Designing a nanobody against an HTH arsR-type domain-containing protein

Target, an HTH arsR-type domain-containing protein: MSNETRRLIRDRIDRDPGIHFRALTRALDLATGQVQYHLRRLDDVTAETVNGRTHYYPPEYDGWERRVIALLRRETARDVVTTLFETDGARPDAVADRLGIARSTLEHHLDGLVEHDVVEKRREAGRVTLELVDPAETARLVRELDPSLPARLTDRFERLVDNLLESPE

Starting nanobody, numbered sequentially along its chain: QVQLVESGGGLVQPGGSLRLSCAASGSISIFNLMGWYRQAPGEQRESVASMNKAGETNYADSVKGRFTISRDNAKNTVALQMNSLKPEDTAVYYCHARLYRSGGRVDYWGQGTQVTVSS

All structures here are computed, and their effects on binding are predictions that no experiment has tested.

1. What happens when A54G removes a methyl group from the nanobody's CDR2? The substitution is predicted to be helpful, and this mutant becomes the working design. Alanine rested against target D62, which glycine only grazes. The binder's N52 now packs against D62 instead, while its V2 and F31 reach target L165, although Y100 loses target E144. Less bulk may let the loop settle more comfortably.

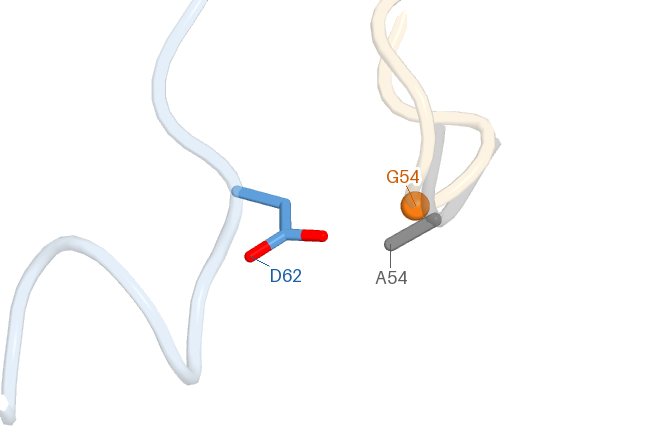
A54G beside target D62, with the old side chain in gray, the new one in orange and target residues in blue. In every panel, a dashed line is a polar contact in that particular model; the text counts only contacts that most of the models share.

2. Can lysine stand in for arginine in CDR3, as in R101K? The swap is predicted to be harmful. R101 lies along a target helix, packing against E158 and V161 and forming salt bridges with E158 and D162. Lysine keeps the charge but none of these contacts, and merely brushes L165. Arginine's reach and broad guanidinium group probably let it engage both acids.

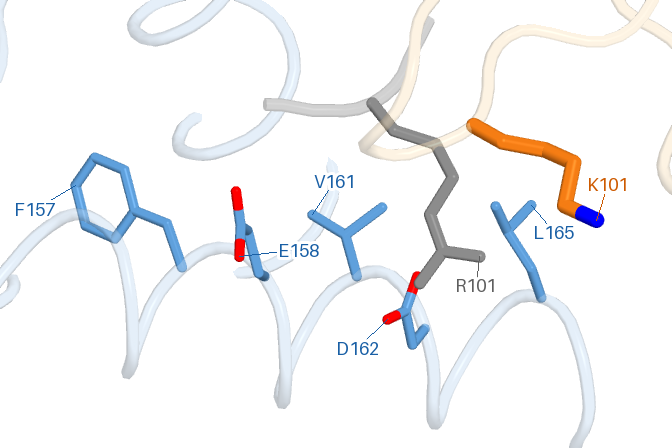
R101K with target E158, V161, D162 and L165.

3. How does a ring fare at the same position, with R101H? This mutant is also predicted to be harmful. Histidine packs against target L165, but it is shorter and mostly uncharged, and both salt bridges disappear. The binder's V2 and S27 also lose their contacts with target L165 and L164, respectively.

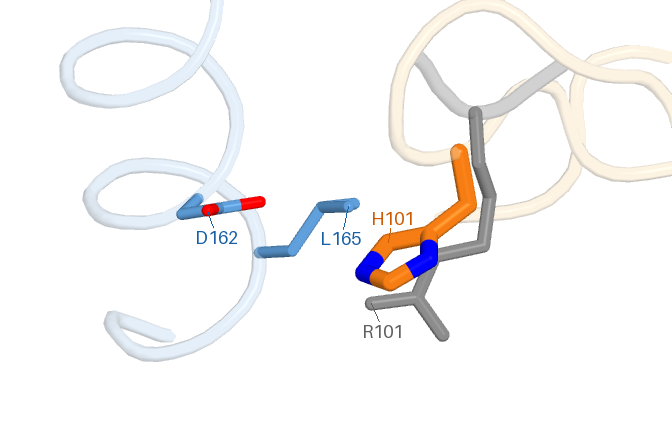
R101H with target D162 and L165, the old binder overlaid on the new pose.

4. What comes of combining I30W in CDR1 with R105H in CDR3? Together they are predicted to be very harmful, and the nanobody shifts on the target. I30 nestled against target V161, L164 and L165, whereas tryptophan finds no lasting contact. Position 105 only skims target D14 with either side chain. An oversized ring at the hydrophobic patch is a plausible cause, but the pair does not separate the two effects.

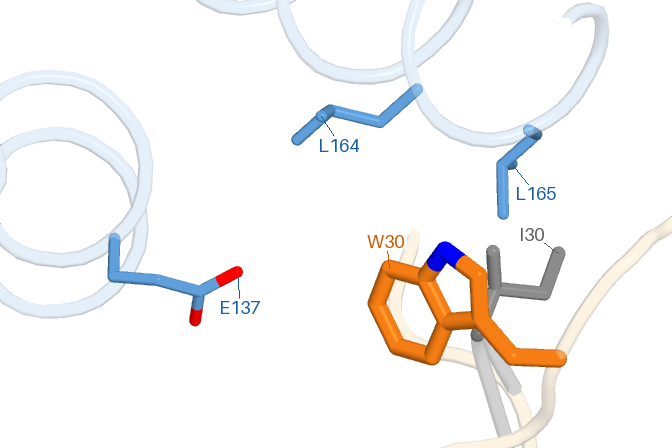
I30W with target E137, L164 and L165, the old binder overlaid on the new pose.

5. What does a small polar side chain do in R101S? The predicted effect is harmful. Serine gives up the salt bridges to target E158 and D162 and the packing against V161, and new contacts from binder Y100 to target Y61 and E144 do not compensate. Lysine, histidine and serine all lose the same interactions, which suggests that both arginine's shape and its charge matter.

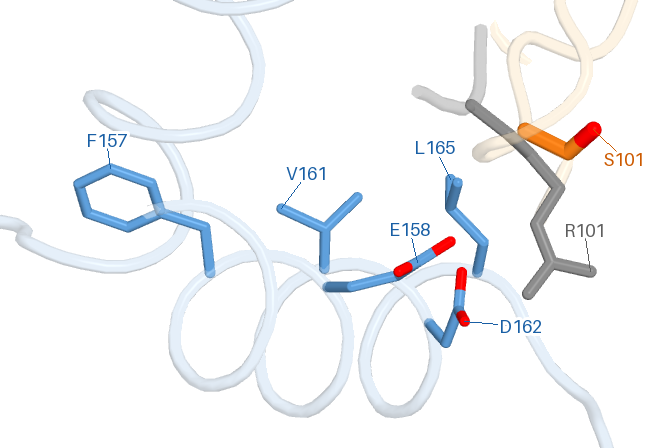
R101S with target E158, V161, D162 and L165.

6. How does the interface respond to an acid in CDR3, with Y100D? The substitution is predicted to be harmless but brings no gain, so the working design keeps tyrosine. Y100 hydrogen-bonds to target E60 and packs against E60 and Y61. Aspartate trades this for a salt bridge with target R140, while sitting near the like charges of E60 and E144. Attraction and repulsion may roughly cancel. Nearby, binder L99 picks up target V161, and R105 pairs with target E60.

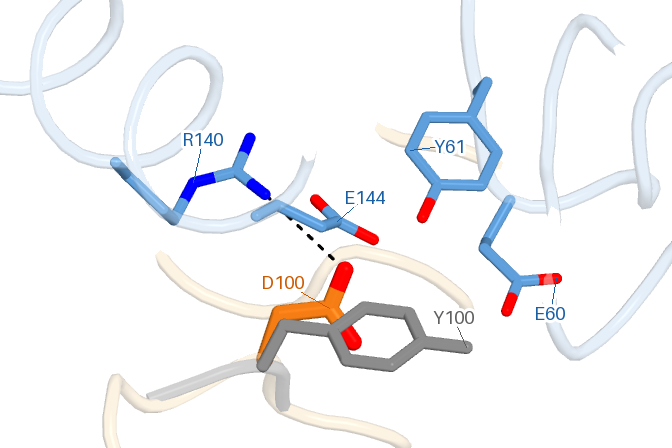
Y100D among target E60, Y61, R140 and E144.

7. What follows from N32H in CDR1? It is predicted to be very harmful. Asparagine lay at the fringe of target E60, E65 and R140, while histidine packs against Y61 and hydrogen-bonds to E65. However, the pose moves: binder N52 loses its hydrogen bond to the backbone of target P59, and V2 and F31 leave target L165. The ring seems to make its local contacts at the expense of the wider fit.

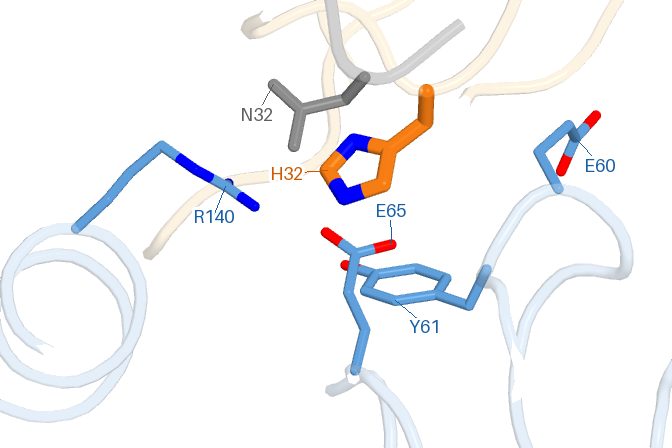
N32H with target E60, Y61, E65 and R140.

8. What about an aromatic side chain in CDR2, with N58F? This one is predicted to be helpful and joins A54G in the working design. Asparagine made only glancing contact with target D43 and D44. Phenylalanine packs against T46, on a strand, and P59, in a loop. The threonine methyl group and proline ring offer nonpolar surface, and covering it likely explains the gain.

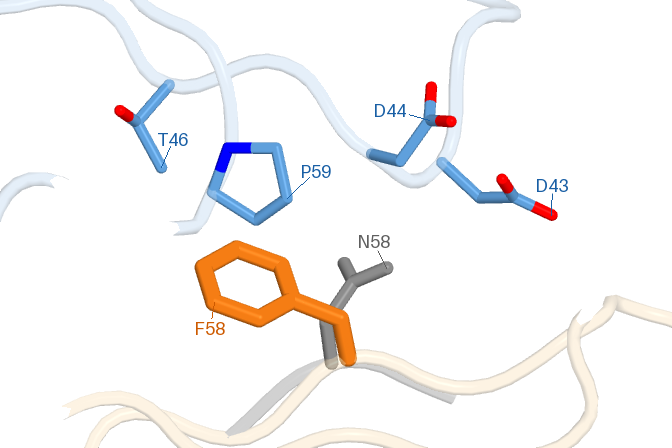
N58F with target D43, D44, T46 and P59.

9. How does an aromatic ring do at position 54, with G54Y? The prediction is that it is very harmful. Glycine sat just at the edge of target D62, and with tyrosine the nanobody has no reliable modeled placement. There are no new contacts to interpret, though crowding would fit the earlier preference for glycine over alanine.

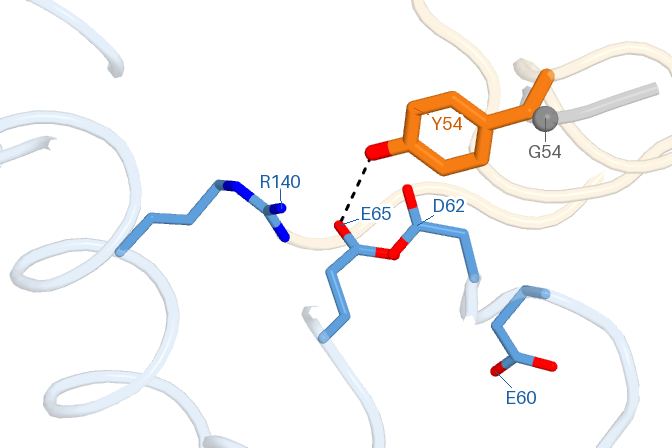
G54Y with target E60, D62, E65 and R140.

10. And the smaller ring of G54H? It too is predicted to be very harmful. Histidine packs against target D62 and E65 and hydrogen-bonds to E65, but the nanobody is displaced, parting its N52 from target D62 and its S27 from target L164. Glycine outperforms every other residue tried here, so this spot appears to need clearance more than contact.

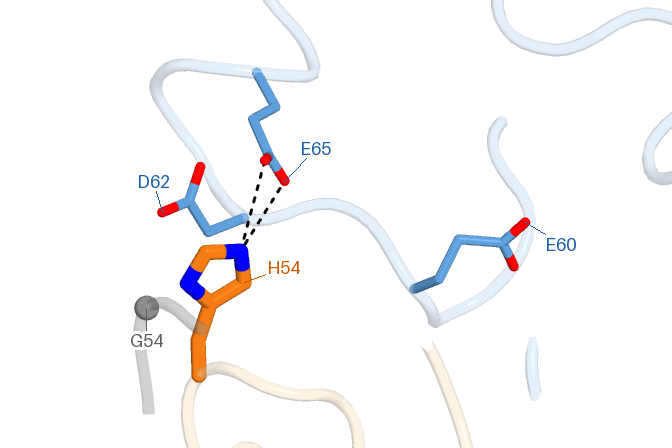
G54H with target E60, D62 and E65.

11. What does N52K do by placing a positive charge in CDR2, near the target's acidic loop? The substitution is predicted to be very harmful, leaving no dependable pose. N52 hydrogen-bonds to the backbone of target P59 and packs against E60 and D62. A long, flexible lysine probably cannot reproduce that close fit, however suitable its charge looks.

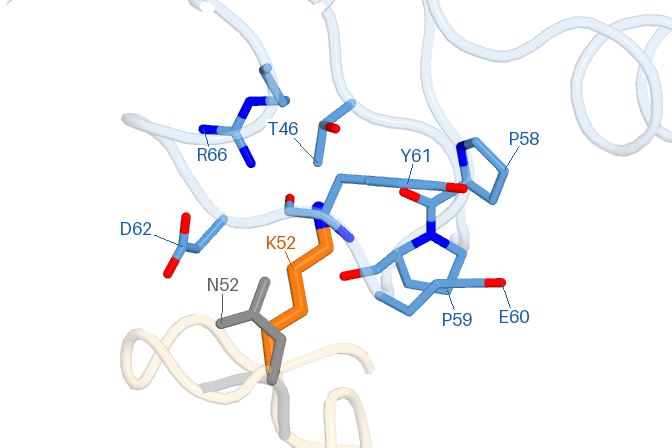
N52K with target P59, E60, Y61 and D62, the mutant overlaid on the earlier pose.

12. What if S27M in CDR1 is paired with N52P? The pair is predicted to be very harmful, and again the placement is uncertain. In the working design, S27 touches target L164 and shares a backbone hydrogen bond with it. Proline at 52 cannot donate asparagine's hydrogen bond to target P59 and constrains the loop. That makes it a reasonable suspect, although neither substitution is tried alone.

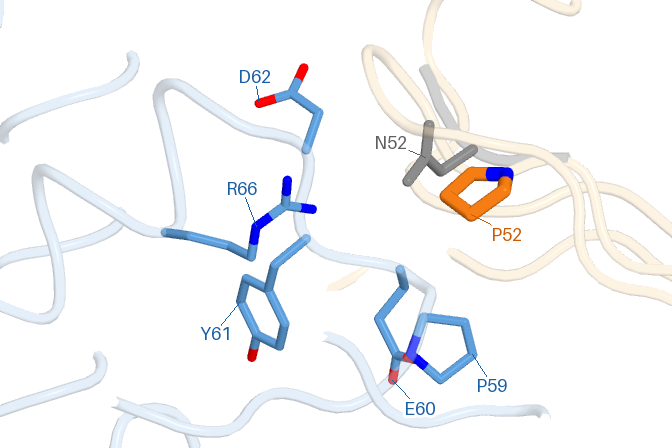
N52P with target P59, E60, Y61 and D62, the mutant overlaid on the earlier pose.

13. What happens when position 27 changes by itself, in S27L? The mutant is predicted to be harmless, with no advantage, and serine stays. Leucine loses the backbone hydrogen bond and scarcely meets target L164, while binder R98 gains packing against target E60 and Y100 a hydrogen bond to target Y61. The link from position 27 to L164 therefore looks dispensable.

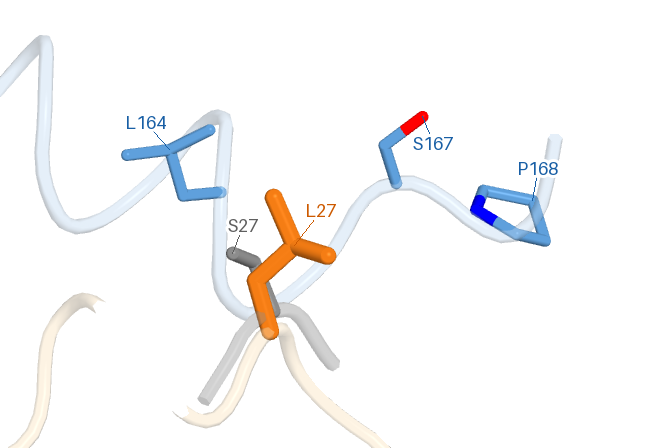
S27L with target L164, S167 and P168.

14. Does Y59V, in the nanobody's CDR2, change anything? It is predicted to be harmless, and is not carried forward. Tyrosine and valine both have only marginal contact with target D43, so there is apparently little to gain or lose.

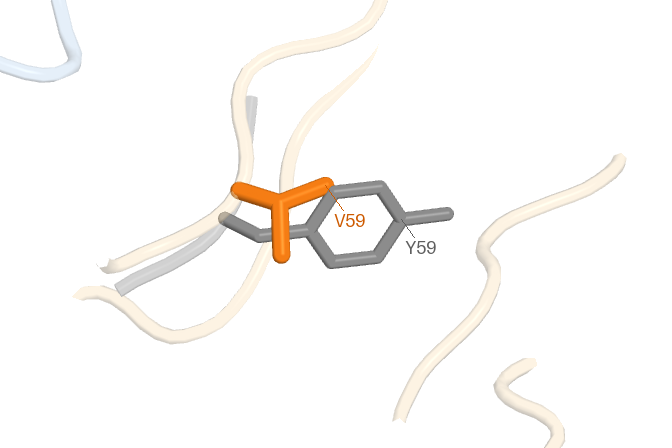
Y59V, with no target residue close enough to be drawn.

15. How do Y100L and R105K behave together in CDR3? The combination is predicted to be helpful, and both enter the working design. Leucine gives up tyrosine's hydrogen bond to target E60 but still packs against E60 and Y61, and adds R140. At 105, arginine has a salt bridge with target D14, whereas lysine bridges both D14 and E60. Binder N32 and R98 also pack against E60, and L99 against target V161. A snugger fit around E60 may be responsible, but neither substitution can be credited separately.

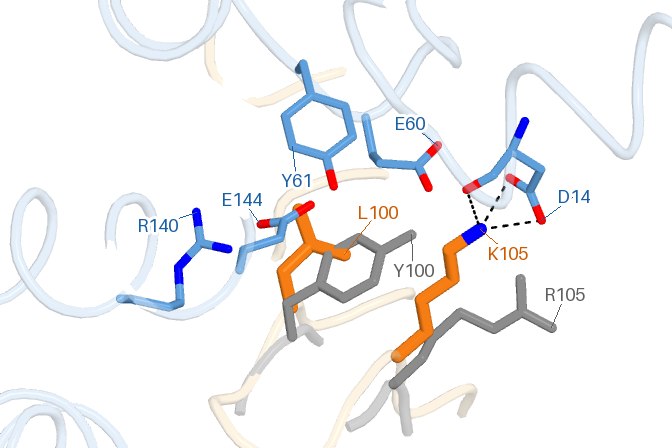
Y100L and R105K with target D14, E60, Y61, R140 and E144.

16. What does a positive charge do in CDR1, with N32R? It is predicted to be harmful, so asparagine remains. N32 by now packs against target E60 and hydrogen-bonds to E65. Arginine keeps the packing and forms salt bridges with E65 and E137, yet binder I30 loses target V161, and V2 and F31 lose target L165. As with histidine, a larger residue here seems to draw the nanobody off the hydrophobic patch.

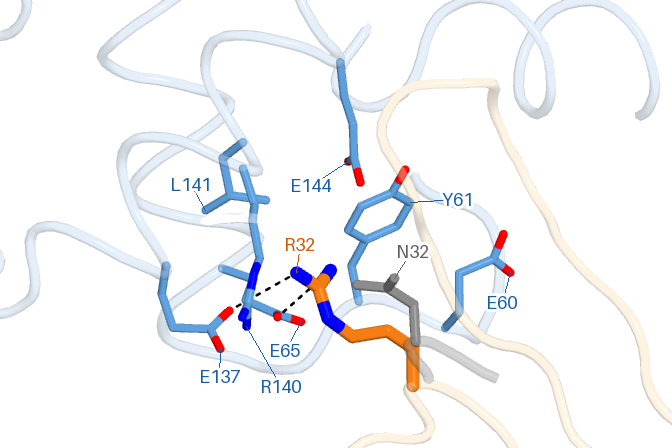
N32R with target E60, Y61, E65, E137 and R140.

The best design carries A54G, N58F, Y100L and R105K. It is predicted to bind far better than the starting nanobody, and its interface is modeled with confidence.

Its sequence is: QVQLVESGGGLVQPGGSLRLSCAASGSISIFNLMGWYRQAPGEQRESVASMNKGGETFYADSVKGRFTISRDNAKNTVALQMNSLKPEDTAVYYCHARLLRSGGKVDYWGQGTQVTVSS

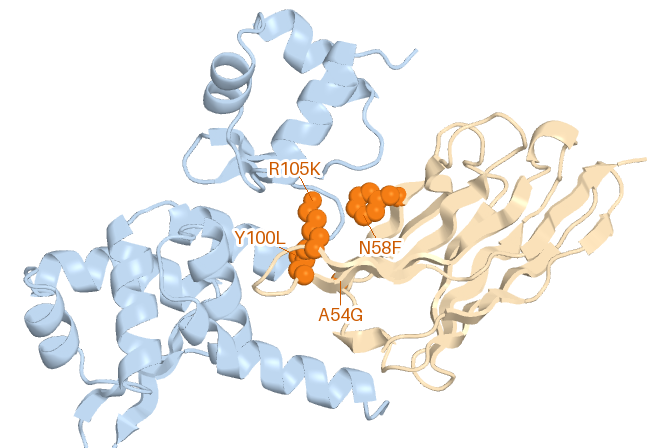
The whole final complex, with the target in pale blue, the binder in pale orange and the side chains that differ from the start as orange spheres.

What does this target want from a binder? The predictions favor positive side chains that can reach its acids: arginine specifically at 101, for target E158 and D162, with R98 and K105 near target E60 and K105 also reaching D14. They favor nonpolar packing from binder V2, I30, F31 and L99 on the target's helical patch of V161, L164 and L165, and from an aromatic residue at 58 on target T46 and P59. Leucine at 100 suits target E60, Y61 and R140, at least alongside K105.

Around the target loop from P59 to D62, the predictions favor compact residues: asparagine at 52 for its hydrogen bond to the target backbone, glycine at 54 for clearance, and asparagine at 32. Binder positions 27 and 59 appear more tolerant. The changes to avoid are replacing R101, enlarging 32, 52 or 54, and possibly adding bulk at 30. Even a new hydrogen bond or salt bridge can be a poor trade when it unseats the rest of the interface.